# Minibinder variants against a Spirochaetia protein

The target is a putative nucleic acid-binding protein from Spirochaetia, or possibly one domain of it.

Target sequence: MKNIYLLDTCVISEVTKPEPDESLITNLEFHHGSCAISSITWFELLKGVGILPEGKRKENLMSFLMDYVQPSFEIIPFDTSAAHINADIVSKLLAIGKPTPILDTQIASIAIANNMILVTQNTKDFEIFAENCSLMLENWGKN

Starting binder: MSLAEIIEEFLREGLSLDTFFIILIHRKDEADARGGGTPEDHAIDRAMEYVRENRGQLRKNPREVLRQLLEIFESEEEAEAQ

Predicted structure:
């Protein structure tokens, strides 16, 4: 299957909340088999669990990542193609005085390099890439 | 609904294994919050162990994984009824 959607960290994190956004869950099911995550998102998820105190919650979340997320989603690397895109984005945005956070830029670069739609609940953080660099964005949550 | 009934619906309606895992993780968190110990709680632990041991099948044979998970929950329901 071809991946269409790149899921941002907040989307995977939302799934683990006690009452996750129903619209997000519905969209995840509807687009089943077309979703991937970036290696940047994988890093952020592992870090987020790794800093938790030892206990059942940490264990359950690590099992979720290792036994479900990792085998269920293709993990798209930040590779040479993404690095070229990333350099172009940074150069363009710096020239207009709009520096961006490193990790968000890497995520956007992976999405652009692979012709994917970035799915995030934080669309305002990525709008600069959509407006200036051809990033495609969607928010699968409720208004 | 019991987890067995939910899996039956997923198999009947063609719903994804991925969405079932979301339900399973929430049920595990609920079980841990109450201290666990019911037959369904033990079946949840067995289901999570099955997933860990069979990670290579999740993308290759997701329908068969759902059928195996159903068997786990049905066997615990039968034991509970007796």
């Amino acid at each position: 299957m071809k991946n269409i959607y790149l899921l941002d960290t907040c989307v995977i994190s939302e799934v683990t909340k006690p009452e996750p956004d129903e619209s997000l869950i519905t969209n995840l099911e509807f687009h089943h088999g077309s979703c991937a995550i970036s290696s940047i998102t994988w890093f952020e998820l592992l870090k987020g669990v790794g800093i938790l105190p030892e206990g059942k919650r940490k264990e359950n979340l690590m099992s979720f990542l290792m036994d479900y997320v990792q085998p269920s989603f293709e993990i798209i690397p930040f590779d040479t193609s993404a690095a070229h895109i990333n350099a172009d984005i940074v150069s363009k945005l710096l020239a207009i005085g709009k520096p961006t956070p490193i990790l968000d830029t890497q995520i956007a670069s992976i999405a652009i390099a692979n012709n994917m739609i970035l799915v995030t609940q934080n669309t305002k953080d990525f709008e600069i890439f959509a407006e200036n660099c051809s990033l495609m964005l969607e928010n699968w949550g409720k208004n | 609904m019991s987890l067995a009934e939910i899996i039956e619906e997923f198999l009947r309606e063609g719903l994804s294994l991925d969405t079932f895992f979301i339900i399973l993780i929430h049920r595990k968190d609920e079980a841990d919050a109450r201290g666990g110990g019911t037959p369904e709680d033990h079946a949840i632990d067995r289901a999570m162990e099955y997933v860990r041991e069979n990670r290579g099948q999740l993308r290759k044979n997701p329908r068969e994984v759902l059928r195996q998970l159903l068997e786990i929950f049905e066997s615990e329901e039968e034991a509970e009824a007796q």

All structures and binding changes here are a model's predictions rather than measurements.

## 1. F21L

Q: What does F21L, in the binder's second helix, do to the starting design?

A: Computed binding goes down, so the start remains the running best. Phe21 rests against target Tyr68, and leucine may be a poor substitute for that aromatic pairing, though the variant cannot be placed reliably.

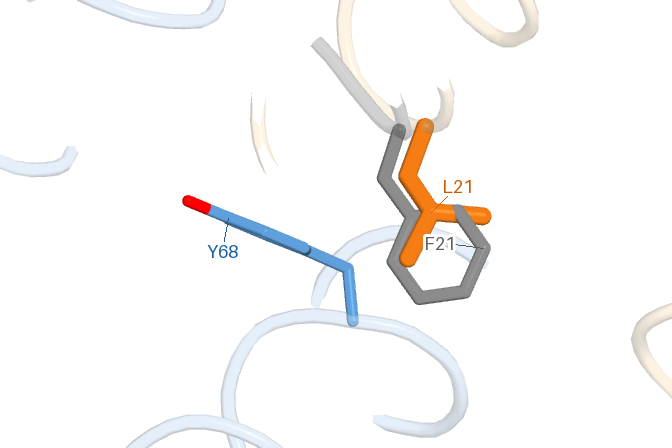
F21L beside target Tyr68, with the old side chain in gray, the new one in orange and the target in blue. Only one of the repeated predictions is pictured each time, with dashes for its possible hydrogen bonds; only those that persist from model to model count as bonds in the text.

## 2. T19N

Q: How does T19N, on the same helix, compare?

A: It is inferior by the score and is dropped. Thr19 hydrogen-bonds to target Glu29. Asparagine can also donate such bonds, so its shape may be at fault, but its modelled position is uncertain.

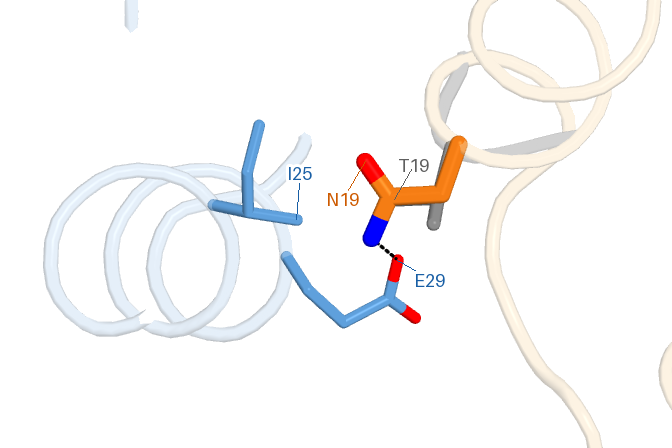
T19N with target Ile25 and Glu29.

## 3. D18L

Q: What happens with D18L, one residue earlier?

A: Computed binding rises sharply, making this the running best. Asp18 hydrogen-bonds to target His32 and touches Tyr68, whereas leucine lies against target Phe73. Binder Val51 also gains contact with Tyr68. This aromatic patch probably suits a hydrophobic side chain better than a charge.

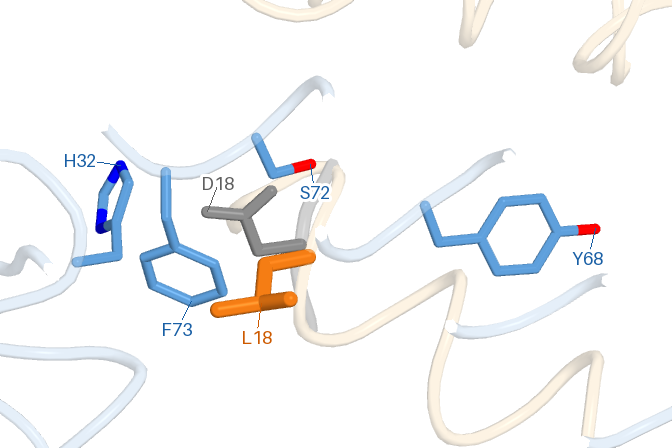
D18L among target His32, Tyr68, Ser72 and Phe73.

## 4. F21V

Q: With Leu18 in place, what is the effect of F21V?

A: The variant is predicted to bind far more weakly, and Phe21 stays. No dependable structure emerges, but short, branched valine is unlikely to cover target Tyr68 as the ring does.

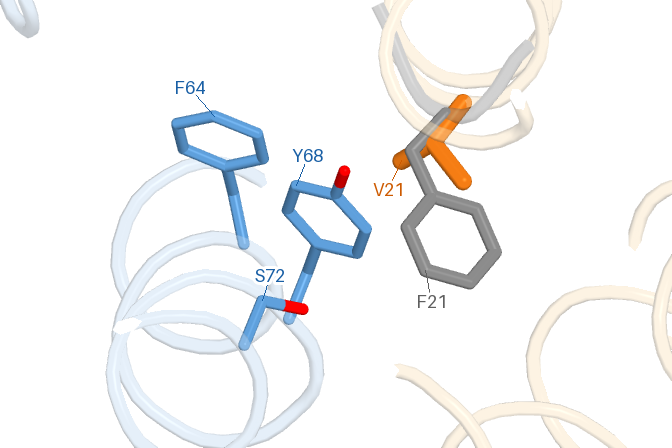
F21V near target Phe64, Tyr68 and Ser72.

## 5. V51L

Q: How does V51L, in the third helix, fare?

A: It is far inferior by the score and is discarded. Val51 touches target Asp67 and Tyr68, while leucine keeps only Tyr68. A close approach between binder Lys28 and the like-charged target Lys56 also disappears. These changes do not readily explain so large a drop.

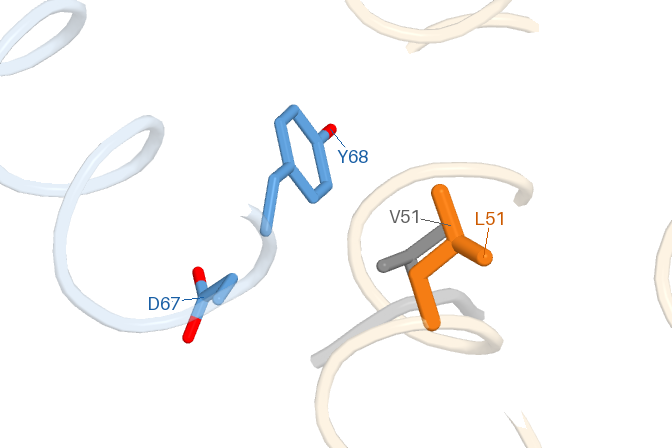
V51L beside target Asp67 and Tyr68.

## 6. L15R

Q: What does L15R do in the loop before the second helix?

A: Computed binding is about level, and Leu15 stays. Leucine's packing against target Glu29 becomes a salt bridge. The cost of pulling water away from both charges may cancel their attraction.

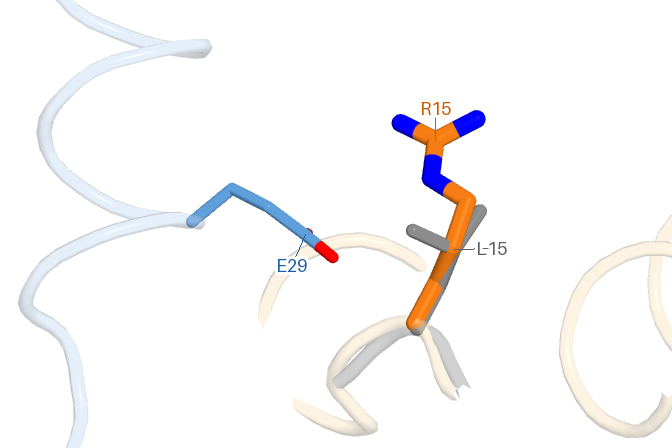
L15R with target Glu29.

## 7. D32M

Q: What follows from D32M, further along the second helix?

A: Computed binding falls steeply, so Asp32 is retained. It lies against target Lys56 and hydrogen-bonds to Asn60. Methionine presumably suits these polar neighbours poorly, although the model settles on no clear arrangement.

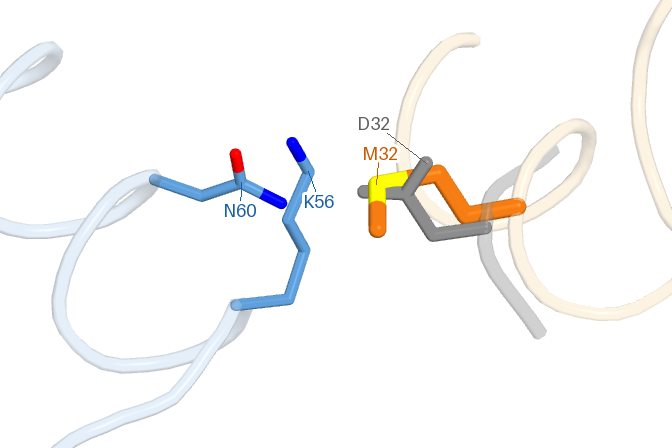
D32M near target Lys56 and Asn60.

## 8. K28N

Q: And K28N, one helical turn back?

A: Much weaker binding is predicted, and the mutation is set aside. Lys28 leans on target Asn60 but sits near the positive Lys56, so removing its charge could look helpful. Its long reach may matter more, but there is no trustworthy structure of the variant to check.

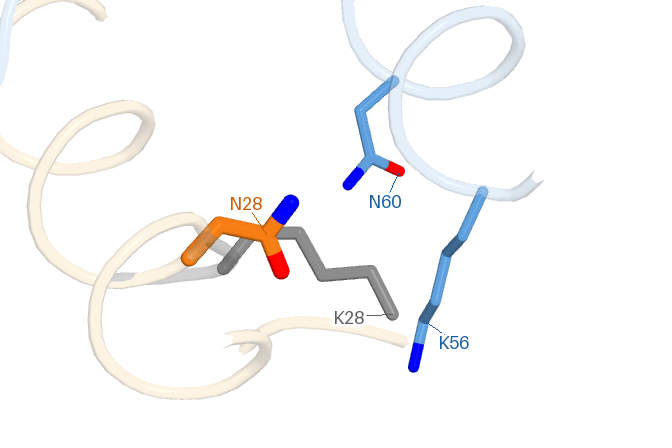
K28N with target Lys56 and Asn60.

## 9. I25H

Q: What does I25H, in the middle of that helix, change?

A: The variant is predicted to bind more tightly and becomes the running best. Ile25 touches target Phe64 and Tyr68. Histidine gives up Tyr68, keeps Phe64 and reaches Thr16, Asn60 and Leu61, while binder Ile22 also meets Phe64. A flat ring appears to fill this site more fully.

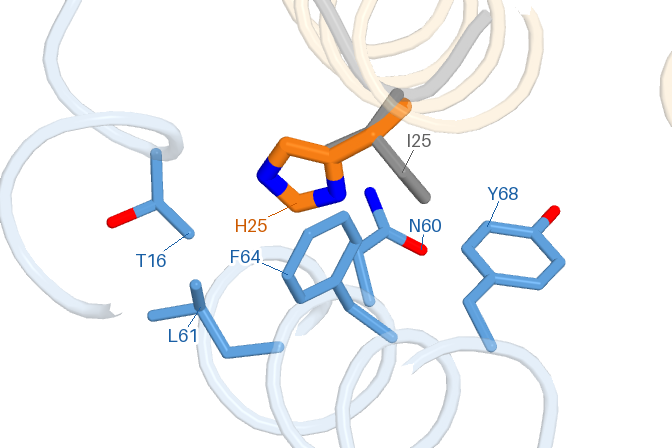
I25H among target Thr16, Asn60, Leu61, Phe64 and Tyr68.

## 10. F21Q

Q: How does F21Q fare alongside Leu18 and His25?

A: By the score it is far inferior, and Phe21 remains. Glutamine still reaches target Tyr68, but binder Ile22 loses target Phe64 and binder Val51 loses target Asp67. A polar amide seems a poor replacement for hydrophobic surface here.

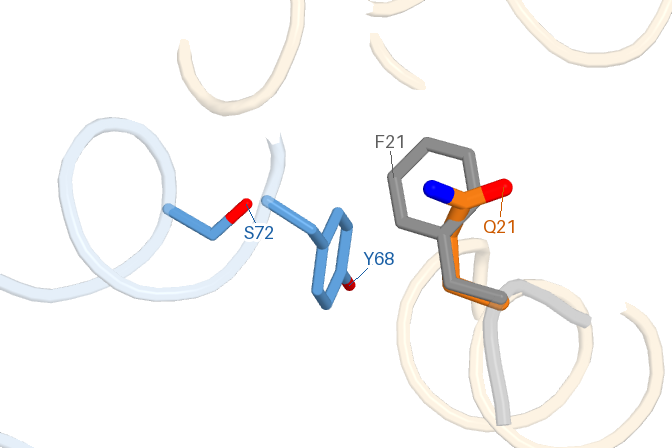
F21Q beside target Tyr68 and Ser72.

## 11. H25T

Q: What is the result of H25T?

A: Computed binding drops a long way, so His25 is kept. Threonine holds on to target Phe64 but misses Thr16, Asn60 and Leu61, probably because it is too short. New packing between binder Asp29 and target Arg57 does not make up the difference.

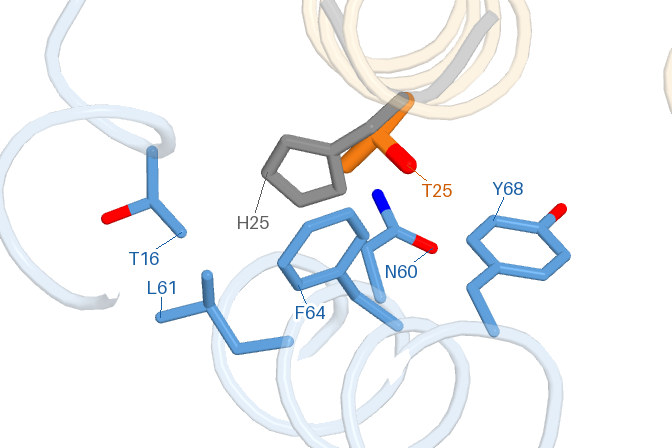
H25T with target Thr16, Asn60, Leu61, Phe64 and Tyr68.

## 12. S16H

Q: Back in the loop, what does S16H do?

A: It is predicted to bind much more weakly, and Ser16 stays. Histidine preserves the backbone hydrogen bond to target Glu29 and the contact with His32, but loses serine's side-chain bond to Glu29. Binder Leu18 gains target Tyr68, while binder His25 loses target Thr16. The missing bond and extra bulk may both contribute.

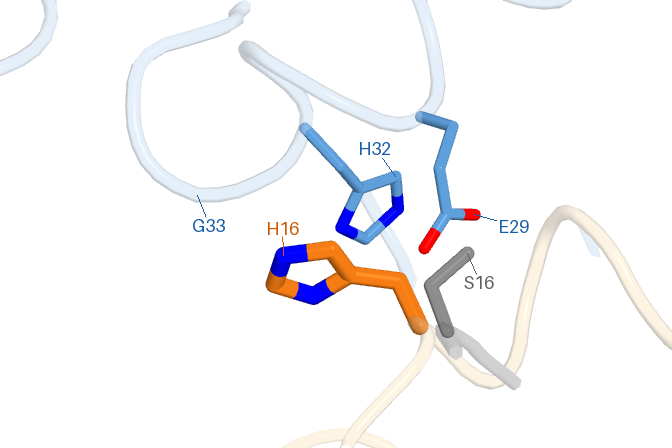
S16H near target Glu29, His32 and Gly33.

## 13. D29L

Q: Where does D29L, in the second helix, rank?

A: It is inferior by the score and is not carried forward. Asp29 forms a salt bridge with target Arg57 and a hydrogen bond with Asn60, whereas leucine merely touches Asn60. Binder His25, Lys28 and Arg55 also lose packing against target Thr16, Asn60 and Asp67, respectively. This spot appears to favor a polar partner.

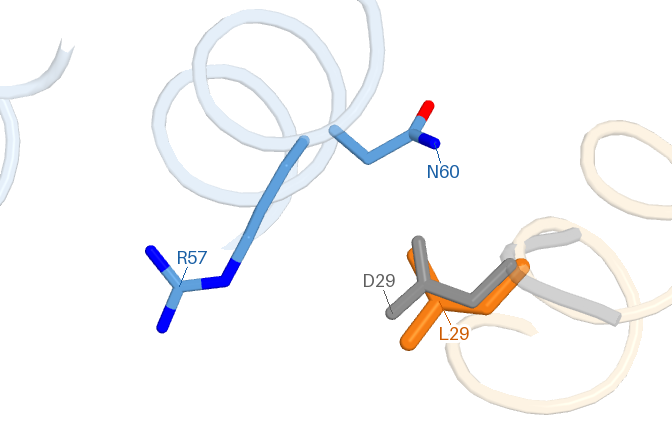
D29L beside target Arg57 and Asn60.

## 14. L18F

Q: What comes of L18F, early in the same helix?

A: Computed binding goes up, giving a new running best. In the preceding design, Leu18 touches target Leu28 and Phe73. Phenylalanine leaves Leu28, keeps Phe73 and adds Phe64, Tyr68, Val69 and Ser72. Filling this aromatic pocket seems to outweigh the packing that binder Val51 and Arg55 lose against target Asp67.

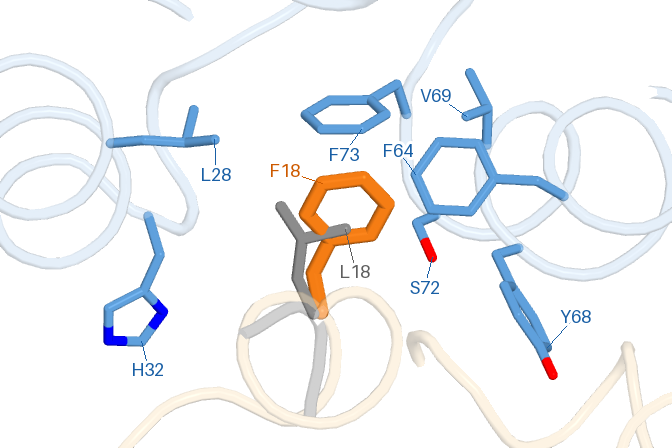
L18F among target Leu28, His32, Phe64, Tyr68, Val69, Ser72 and Phe73.

## 15. F21M

Q: With Phe18 and His25 present, how does F21M compare?

A: The two are roughly equal by the score, so Phe21 is kept. Methionine maintains contact with target Tyr68, while binder Arg55 gains packing against target Asp67 and loses its hydrogen bond to the Met66 backbone. Being both long and nonpolar may let methionine stand in where leucine, valine and glutamine fall short, though those come from earlier backgrounds.

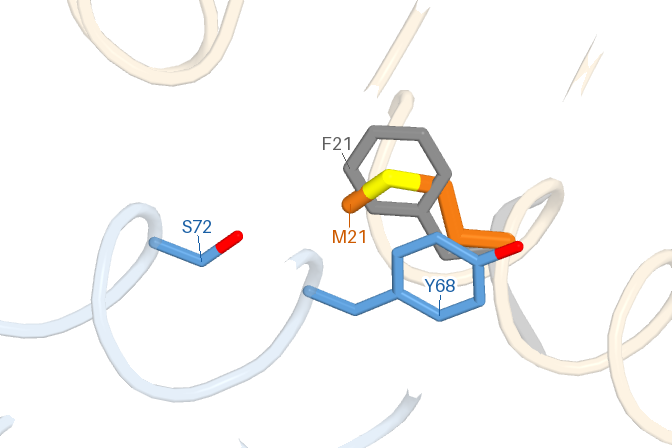
F21M with target Tyr68 and Ser72.

## 16. H25F

Q: What does H25F do?

A: Predicted binding hardly moves, and His25 remains. Phenylalanine likewise touches target Thr16, Asn60, Leu61 and Phe64, although binder Ile22 loses Phe64 and binder Asp29 loses its hydrogen bond to Asn60. Taken with isoleucine and threonine, this suggests that ring shape matters more than polarity here.

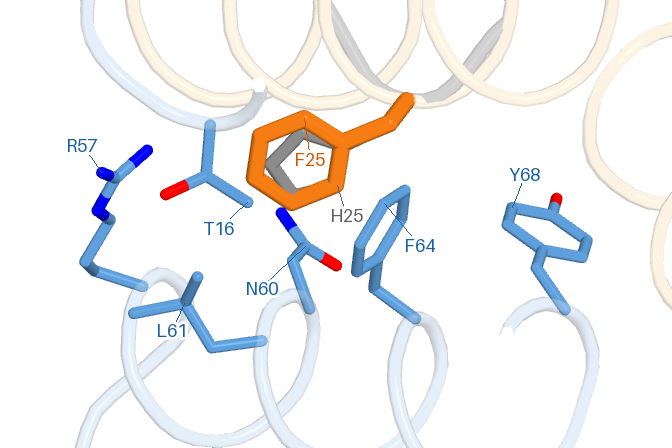
H25F among target Thr16, Arg57, Asn60, Leu61, Phe64 and Tyr68.

## What this target wants from a binder

The best design overall carries D18F/I25H relative to the start. It is predicted to bind far more tightly, and its interface is modelled with confidence.

Final binder: MSLAEIIEEFLREGLSLFTFFIILHHRKDEADARGGGTPEDHAIDRAMEYVRENRGQLRKNPREVLRQLLEIFESEEEAEAQ

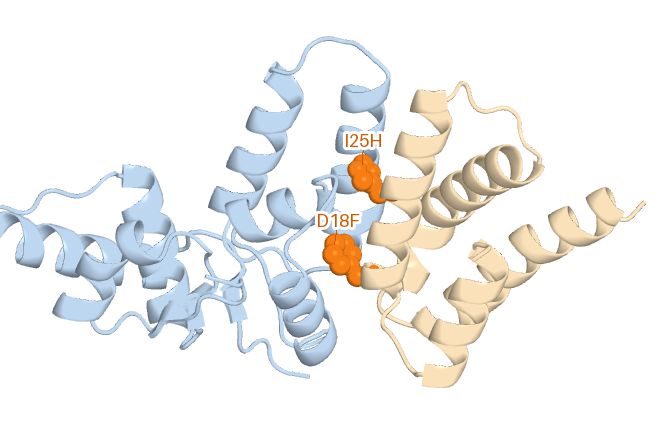
The final complex, with the target in pale blue, the binder in pale orange and the D18F/I25H side chains as orange spheres.

The predictions favor a second helix that covers the target's aromatic surface around Phe64, Tyr68 and Phe73. Binder position 18 does best with a large hydrophobic ring, position 21 with phenylalanine or methionine, and position 25 with a flat ring, either histidine or phenylalanine.

Around that core they favor polar binder residues: Ser16 and Thr19 bonding to target Glu29, and Lys28, Asp29 and Asp32 gathered around target Asn60. In the third helix, valine is preferred to leucine at position 51. Binder His26 bonds to the target backbone at Val15 and Lys17, and binder Arg52 and Arg55 form salt bridges with target Asp67, but no variant tests their importance.

The predictions argue against aspartate at binder position 18, branched aliphatic or amide side chains at 21, short branched ones at 25, bulk at 16, asparagine at 19 or 28, and hydrophobic replacements for the aspartates at 29 and 32.